# Pairing a minibinder with the strands of a curlin repeat protein

The target is a curlin associated repeat-containing protein from Halonatronomonas betaini, possibly just one domain of it.

Target sequence: MNLGDIYQAGPDMNADIEQDGIINTALIYQIWARENNSIIKQEGESNFANINLMSSVEGKARINQEGIANEAEIFGDIAHRGIYSINQIGEANTVNINQHDFVEGNEAQIDQFGDNNEAQIVQFAVDWNITGNNEGSIVQRGNDNSALINQTAAEDIATINQEGNSNSATVIQGN

The site comprises two strands near its C-terminus and the adjoining loops. The binder is a 68-residue minibinder.

Starting binder sequence: MIVIVDLSDKYKKVKLINDDGDETEVEIDVDDSIDSVTVTDDEVIVVAGDKTYVFEIDDDDFELKLIQ

The predicted pose of the binder on its target:
């Protein structure tokens, strides 16, 4: 048995959940929002996906999981016109994309191929400066790799590519 | 600014491209496995084996200067 739950309040919202397998959980929960397009596709067992774009408009979020016990979350709070994508193939991989506090136009892409990889992209405003139009991309191939992109300025681009095992990479842009 | 951290089988490098389009990079050529690479606004820090390598990002010349 899989659990799929969509709760959205606001105009012109589009959400789709496609689950093939067992014990998969997919949640799309968005209120005070409009014109968001959210898609979750899961194949396998015990995968968890959550898309939550609160107080956010014109966002596109996609999570694809194939395998076992992969975990993915896309969270936005006051995050407009962003494009977020997570692809996990393997076992026990973890991804978080976090967008909050008055951001616009950000892009975040995370692809994991293997087992026990962890990745996070955080894009948020820290002061009165406009934070937005940042691009973060993480690709992990192998096992036990860790990656973090933290972008708090504007128009920055960060790419992390990891092949192998047990290495860590962190990019921090903005002060 | 564009930051590229490439820890692939073929080669391992950090490449930076500033807003003017100037580029600088460091190829991480160490015998030991790379434990971590951290890039901030000011530094590139590489940990491999027992050693830590710190490169300063020099805004004047836009160069990576090893300081350890």
């Amino acid at each position: 048995m899989n659990l799929g739950d969509i709760y959205q309040a606001g105009p012109d919202m589009n959400a789709d959940i496609e689950q093939d397998g067992i014990i998969n959980t997919a949640l799309i929960y968005q209120i005070w929002a409009r014109e968001n397009n959210s898609i979750i596709k899961q194949e396998g067992e015990s995968n968890f996906a959550n898309i939550n774009l609160m107080s956010s408009v014109e966002g596109k979020a996609r999570i694809n999981q194939e395998g076992i016990a992969n975990e993915a979350e896309i969270f936005g709070d006051i995050a407009h016109r962003g494009i977020y994508s997570i692809n996990q193939i393997g076992e026990a991989n973890t991804v978080n994309i976090n967008q909050h506090d008055f951001v616009e136009g950000n892009e975040a892409q995370i692809d994991q191929f293997g087992d026990n990889n962890e990745a996070q992209i955080v894009q948020f405003a820290v002061d009165w400066n406009i934070t937005g139009n940042n691009e973060g991309s993480i690709v992990q191939r192998g096992n036990d790799n860790s990656a973090l992109i933290n972008q708090t300025a504007a128009e920055d681009i960060a790419t992390i590519n990891q092949e192998g095992n047990s290495n860590s990479a962190t990019v921090i842009q903005g002060n | 600014m564009i930051v590229i951290v490439d820890l692939s089988d073929k080669y391992k490098k950090v490449k930076l491209i500033n807003d003017d389009g100037d580029e600088t990079e460091v190829e991480i050529d160490v015998d030991d496995s790379i434990d971590s690479v951290t890039v901030t606004d000011d530094e590139v820090i590489v940990v491999a084996g027992d050693k830590t390598y710190v490169f300063e990002i020099d805004d004047d010349d836009f160069e990576l200067k090893l300081i350890q």

Binder strand 1 pairs backbone to backbone with target I157 to E163, and binder strand 4 with target S168 to I172. Throughout, residues numbered 155 and above are the target's, and lower numbers are the binder's. All structures and binding outcomes here are computed, not measured. Each mutant is built from the running best, initially the starting design, and compared with it.

## The paired strands

Claim: the V5→F, V39→W mutant binds better than the running best. Agree or disagree? V5 pairs with T159 and N161 and rests on I160, while V39 pairs with T170 and I172.

Prediction: Disagree; it binds far worse. No reliable pose emerges. Aromatic rings may be too bulky where the backbones must meet.

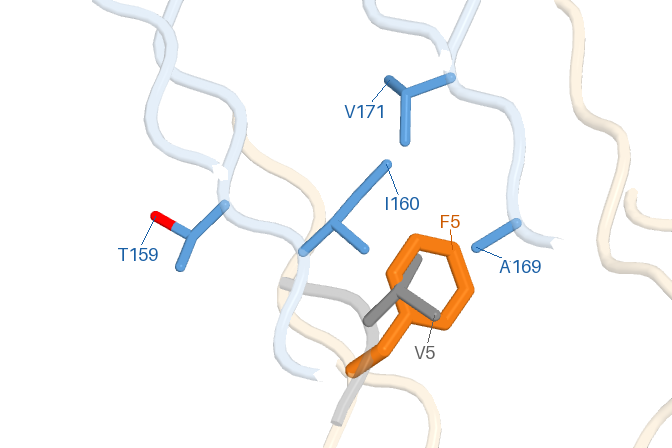
V5→F overlaid on the earlier pose near T159, I160, A169 and V171, with the old side chain gray, the new one orange and target residues blue. Only one of the repeated predictions is pictured each time, with dashes for its possible hydrogen bonds; some don't hold up in repeat predictions, and the text doesn't count them.

How would S8→H and S36→T change the interaction with the target? S8 lies against E163, and S36 against S168.

Prediction: They would strengthen it, and this mutant becomes the running best. Both contacts persist, and D9 gains backbone pairing with E163. Histidine may complement the glutamate, and threonine suits strands, but their contributions cannot be separated.

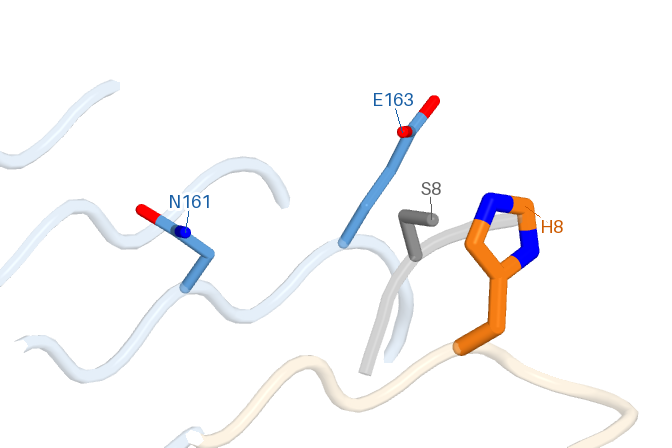
S8→H beside target N161 and E163.

## Strand 1 and the loops

Say whether M1→I with D9→N hurts or helps binding. The backbone of M1 hydrogen-bonds to D156, I157 and Q173, and that of D9 pairs with E163.

Prediction: It hurts greatly. The binder adopts another pose, with I1 against S168 and N9 lacking any stable contact. Disturbing both ends of strand 1 may unsettle its alignment.

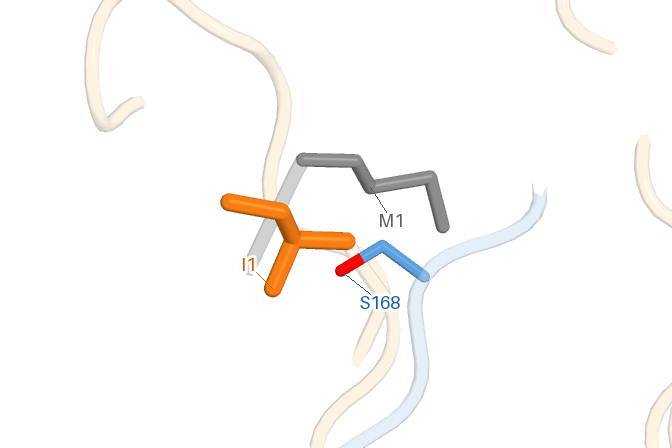
M1→I near target S168, with the old binder overlaid on the new pose.

Claim: V3→Y with H8→N improves on the running best. Agree or disagree? V3 pairs with I157 and T159 and nestles against V171 and Q173. H8 touches E163.

Prediction: Disagree; it binds worse. Both new residues keep those contacts, though D9 loses its pairing with E163. Tyrosine finds no additional partner and may fit less comfortably than valine.

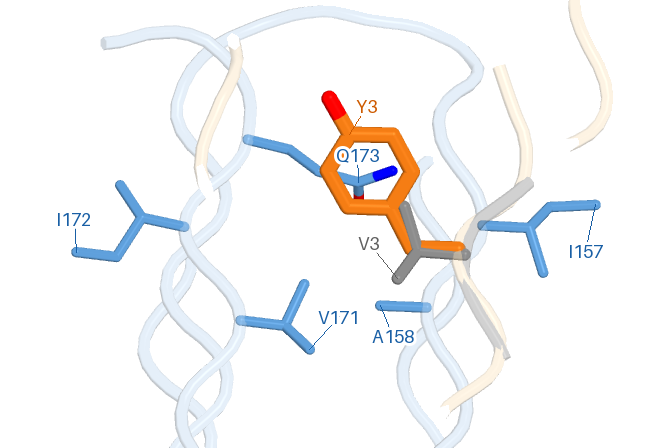
V3→Y among target I157, A158, V171, I172 and Q173.

How would V3→W, V5→L and D41→I affect the interaction? Besides pairing with the target, V3 rests on V171 and Q173, and V5 on I160. D41 hydrogen-bonds to the G174 backbone.

Prediction: They would weaken it sharply. The model cannot place the binder with confidence. Larger side chains may crowd strand 1, and isoleucine cannot supply aspartate's side-chain hydrogen bond.

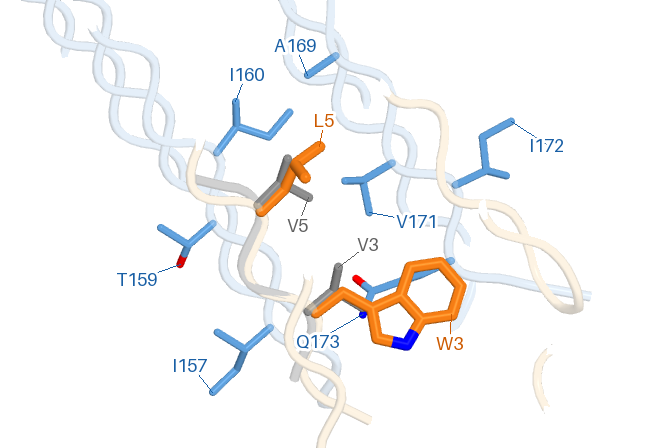
V3→W and V5→L near target I157, T159, I160, V171 and Q173.

Say whether I4→Y with L7→M hurts or helps. I4 grazes T159 and N161. L7 pairs with N161 and E163 and sits against Q162, N167 and A169.

Prediction: It hurts badly. Y4 settles on T159 and M7 adds S168 to leucine's contacts, but D9 no longer pairs with E163. The extra reach may come at the cost of a snug fit.

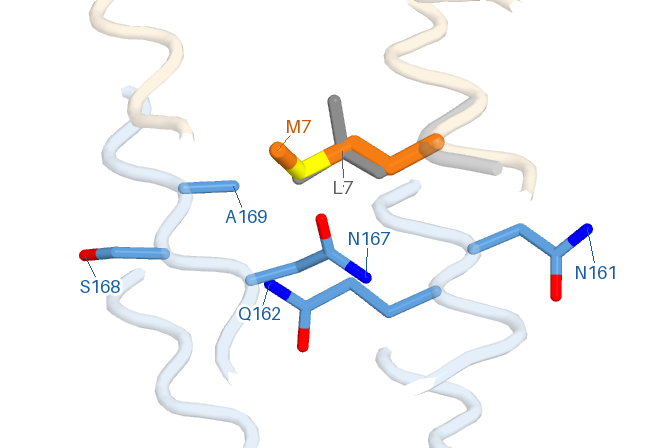
L7→M among target N161, Q162, N167, S168 and A169.

Claim: the I2→V, D6→H, L7→Y mutant is the better binder. Agree or disagree? I2 touches I157, D6 hydrogen-bonds to N161, and the L7 side chain meets Q162, N167 and A169.

Prediction: Disagree; it binds much worse. No dependable complex forms in the model. Crowding by tyrosine or loss of aspartate's hydrogen bond could each contribute.

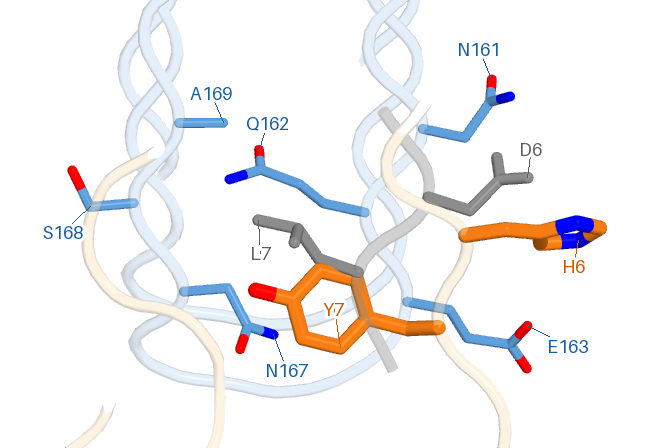
L7→Y and D6→H overlaid on the earlier pose near target N161, Q162, E163 and N167.

How would I2→A, V3→T and I4→T change binding? I2 lies on I157, V3 on V171 and Q173, and I4 only brushes T159 and N161.

Prediction: They would weaken it greatly. A2 still meets I157, T3 keeps V171 and hydrogen-bonds to Q173, and T4 rests on T159, but V5 loses I160. The new polar bond probably cannot repay the lost hydrophobic surface.

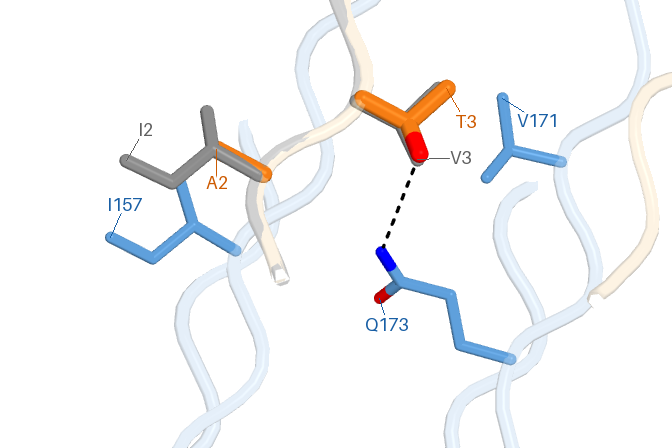
V3→T and I2→A beside target I157, V171 and Q173.

Say whether D9→A with S33→L hurts or helps. D9 pairs with E163, while S33, in a loop, has no lasting contact with the target.

Prediction: It hurts considerably. A9 only skims E163, and L33 stays clear of the target. Aspartate may help shape the loop after strand 1, although the leucine could also disturb the binder itself.

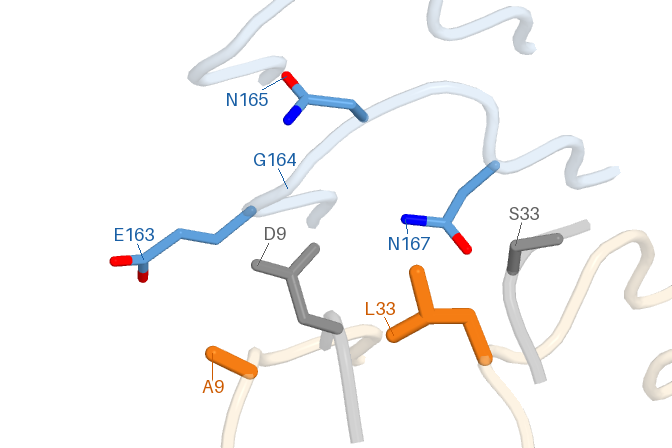
D9→A and S33→L, with target E163, G164, N165 and N167.

## The binder's N-terminal segment

Claim: the I2→F, H8→N, T36→S mutant binds better than the running best. Agree or disagree? The old residues lie against I157, E163 and S168, respectively.

Prediction: Agree, it binds better and becomes the running best. Each position keeps its partner, although L7 loses Q162 and D9 loses its pairing with E163, so that pairing seems dispensable. Phenylalanine may cover hydrophobic I157 more fully, but its effect is not isolated.

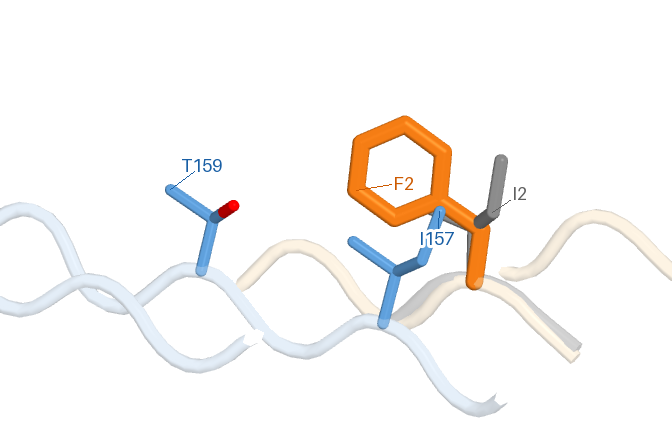
I2→F beside target I157 and T159.

How would M1→R and F2→I alter the interaction? M1 bonds through its backbone to D156, I157 and Q173, and F2 leans on I157.

Prediction: They would weaken it. R1 keeps the backbone bonds and I2 still touches I157. The result fits a preference for the ring at position 2, without proving it.

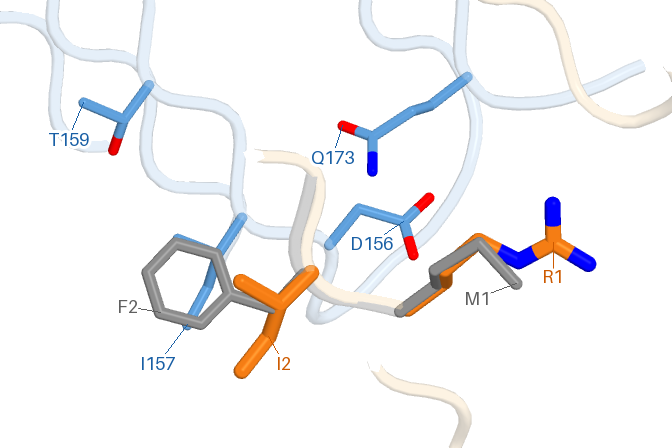
M1→R and F2→I near target D156, I157, T159 and Q173.

Say whether M1→R with N8→S hurts or helps. M1 makes the backbone bonds just described, and N8 rests against E163.

Prediction: It hurts a great deal. Both positions keep their partners, and L7 even regains Q162. The contacts do not explain the drop.

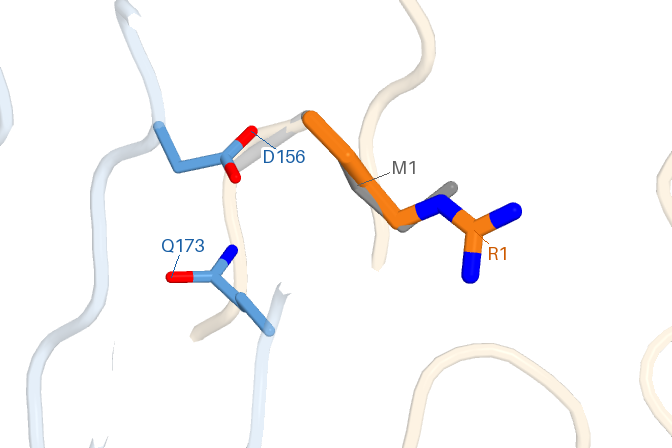
M1→R beside target D156 and Q173.

Claim: D6→N with L7→W gives a better binder. Agree or disagree? In the running best, D6 scarcely reaches N161, and L7 engages only through backbone pairing with N161 and E163.

Prediction: Disagree; it binds far worse. N6 remains marginal, while W7 keeps the pairing and adds contact with Q162. Tryptophan may be too large to sit well here.

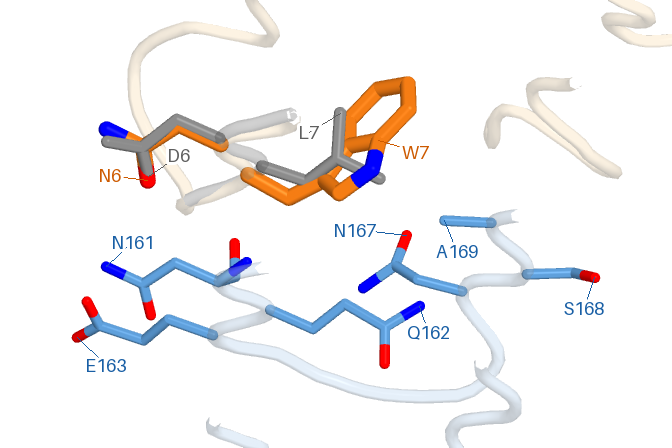
L7→W and D6→N near target N161, Q162, E163 and N167.

How would V5→I, L7→N and N8→S change binding? V5 rests on I160, L7 pairs with N161 and E163, and N8 touches E163.

Prediction: They would weaken it severely, despite new contacts. I5 adds A169 and V171, and N7 hydrogen-bonds to Q162 and touches N167. D9 reaches G164, N165 and N167, while S8 only grazes E163 and N167. Burying polar asparagine in place of leucine may cost more than these contacts return.

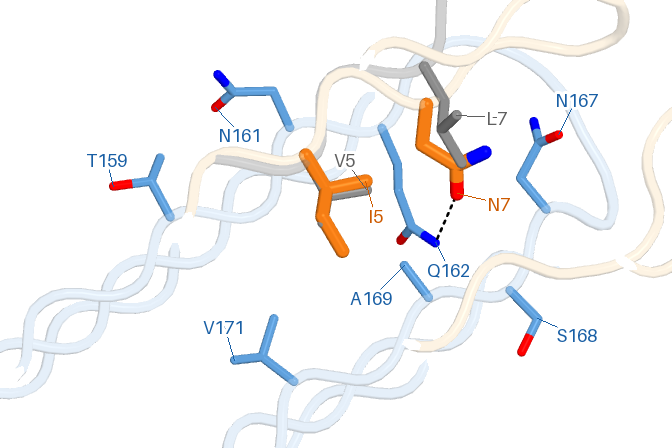
L7→N and V5→I among target T159, Q162, N167, A169 and V171.

## Strands 1, 2 and 4

Say whether L7→Q, D35→E and V39→H together hurt or help. All the old residues pair through their backbones: L7 with N161 and E163, D35 with S168, and V39 with T170 and I172.

Prediction: They hurt greatly. The binder's position becomes uncertain. Replacing hydrophobic side chains with polar ones may destabilize both pairing strands.

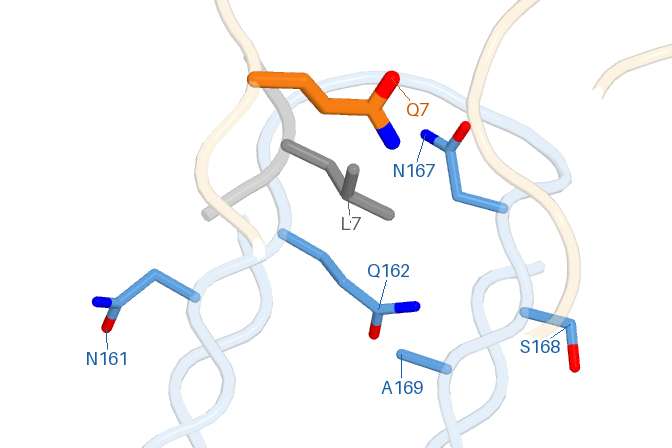
L7→Q overlaid on the earlier pose near target N161, Q162, N167, S168 and A169.

Claim: the M1→R, K12→V mutant improves on the running best. Agree or disagree? The M1 backbone bonds to D156, I157 and Q173. K12, in strand 2, makes no steady contact with the target.

Prediction: Agree, it binds better and becomes the running best. R1 keeps those bonds, and V12 stays off the target. L7 regains Q162, while D9 touches G164 and hydrogen-bonds to the N165 backbone. Since R1 also appears in weaker mutants, valine may be helping indirectly by steadying strand 2, though it is never tested alone.

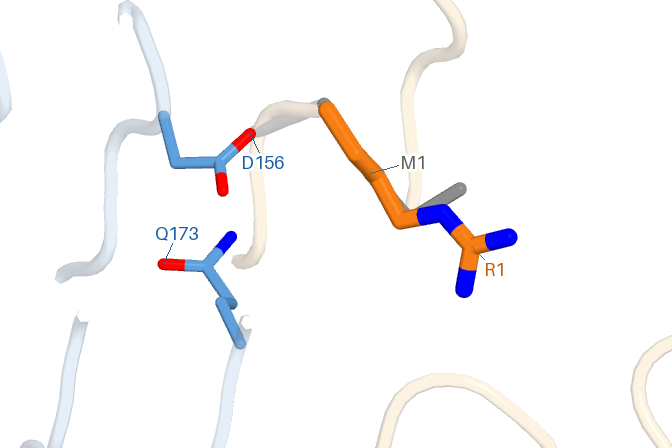
M1→R near target D156 and Q173.

How would I4→Y, D9→Y and V37→M affect the interaction? I4 brushes T159, D9 touches G164 and bonds to the N165 backbone, and V37 pairs with S168 and T170.

Prediction: They would weaken it greatly. Y4 rests on T159 and M37 adds A169. Y9 keeps G164 and pairs with E163, but loses the N165 bond. That loss, or methionine's weaker preference for strands, may outweigh the gains.

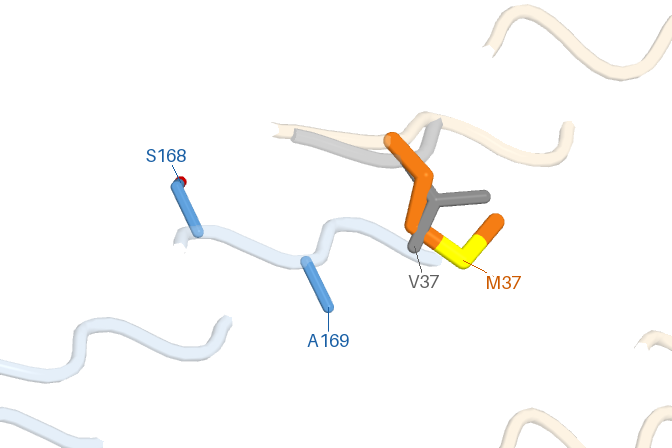
V37→M beside target S168 and A169.

Say whether D35→E with T38→A hurts or helps. D35 pairs with S168, and T38 lies against T170.

Prediction: It hurts badly. E35 keeps the pairing, but A38 hardly reaches T170. Alanine offers less surface and favors strands less than threonine, though the longer glutamate may share the blame.

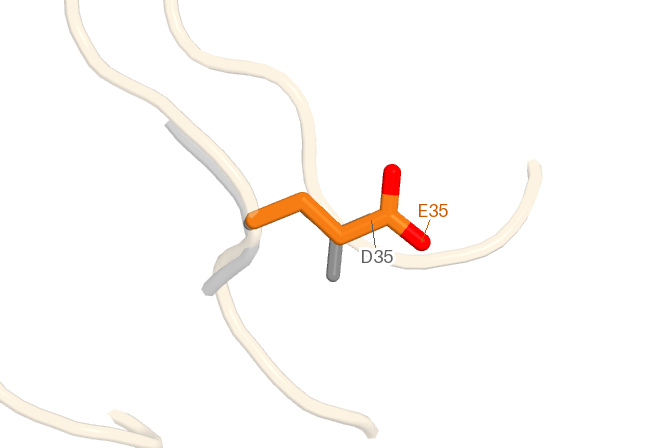
D35→E, with no target residue close enough to be drawn.

## What the target asks of a binder

The best design overall is the M1→R, K12→V mutant, which differs from the start by M1→R, I2→F, S8→N and K12→V. It has a confidently modelled interface and is predicted to bind far better than the starting design.

Final binder sequence: RFVIVDLNDKYVKVKLINDDGDETEVEIDVDDSIDSVTVTDDEVIVVAGDKTYVFEIDDDDFELKLIQ

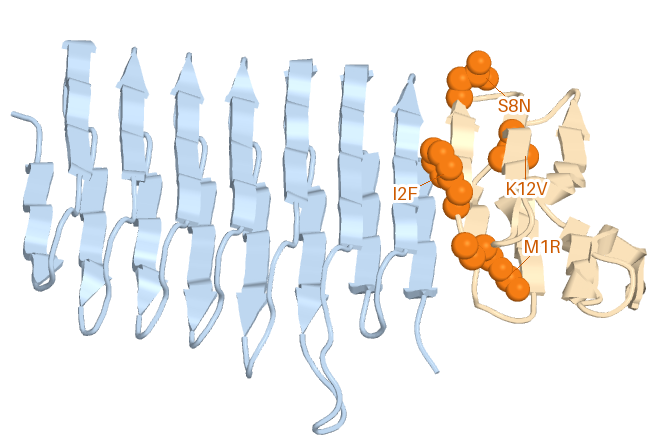
The final complex, with the target pale blue, the binder pale orange and side chains that differ from the start as orange spheres.

The predictions favor preserving backbone pairing through binder positions 1, 3, 5 and 7 with target I157 to E163, and through 35, 37 and 39 with target S168 to I172. They favor compact hydrophobic side chains along these strands: valine at 3, 5, 37 and 39, and leucine at 7. Alongside these sit phenylalanine at 2 on I157, asparagine at 8 on E163, and threonine at 38 on T170. Aspartates at 6, 9 and 41 supply hydrogen bonds to N161, N165 and G174. Arginine at 1 is compatible with the backbone bonds there, and valine at 12 may help from outside the interface.

Because swaps always come in combination, these preferences are inferences. The predictions discourage bulkier or polar replacements for those valines and L7, replacing D9, and trimming T38. They also warn against adding contacts for their own sake, since several mutants touch more of the target yet are predicted to bind much worse.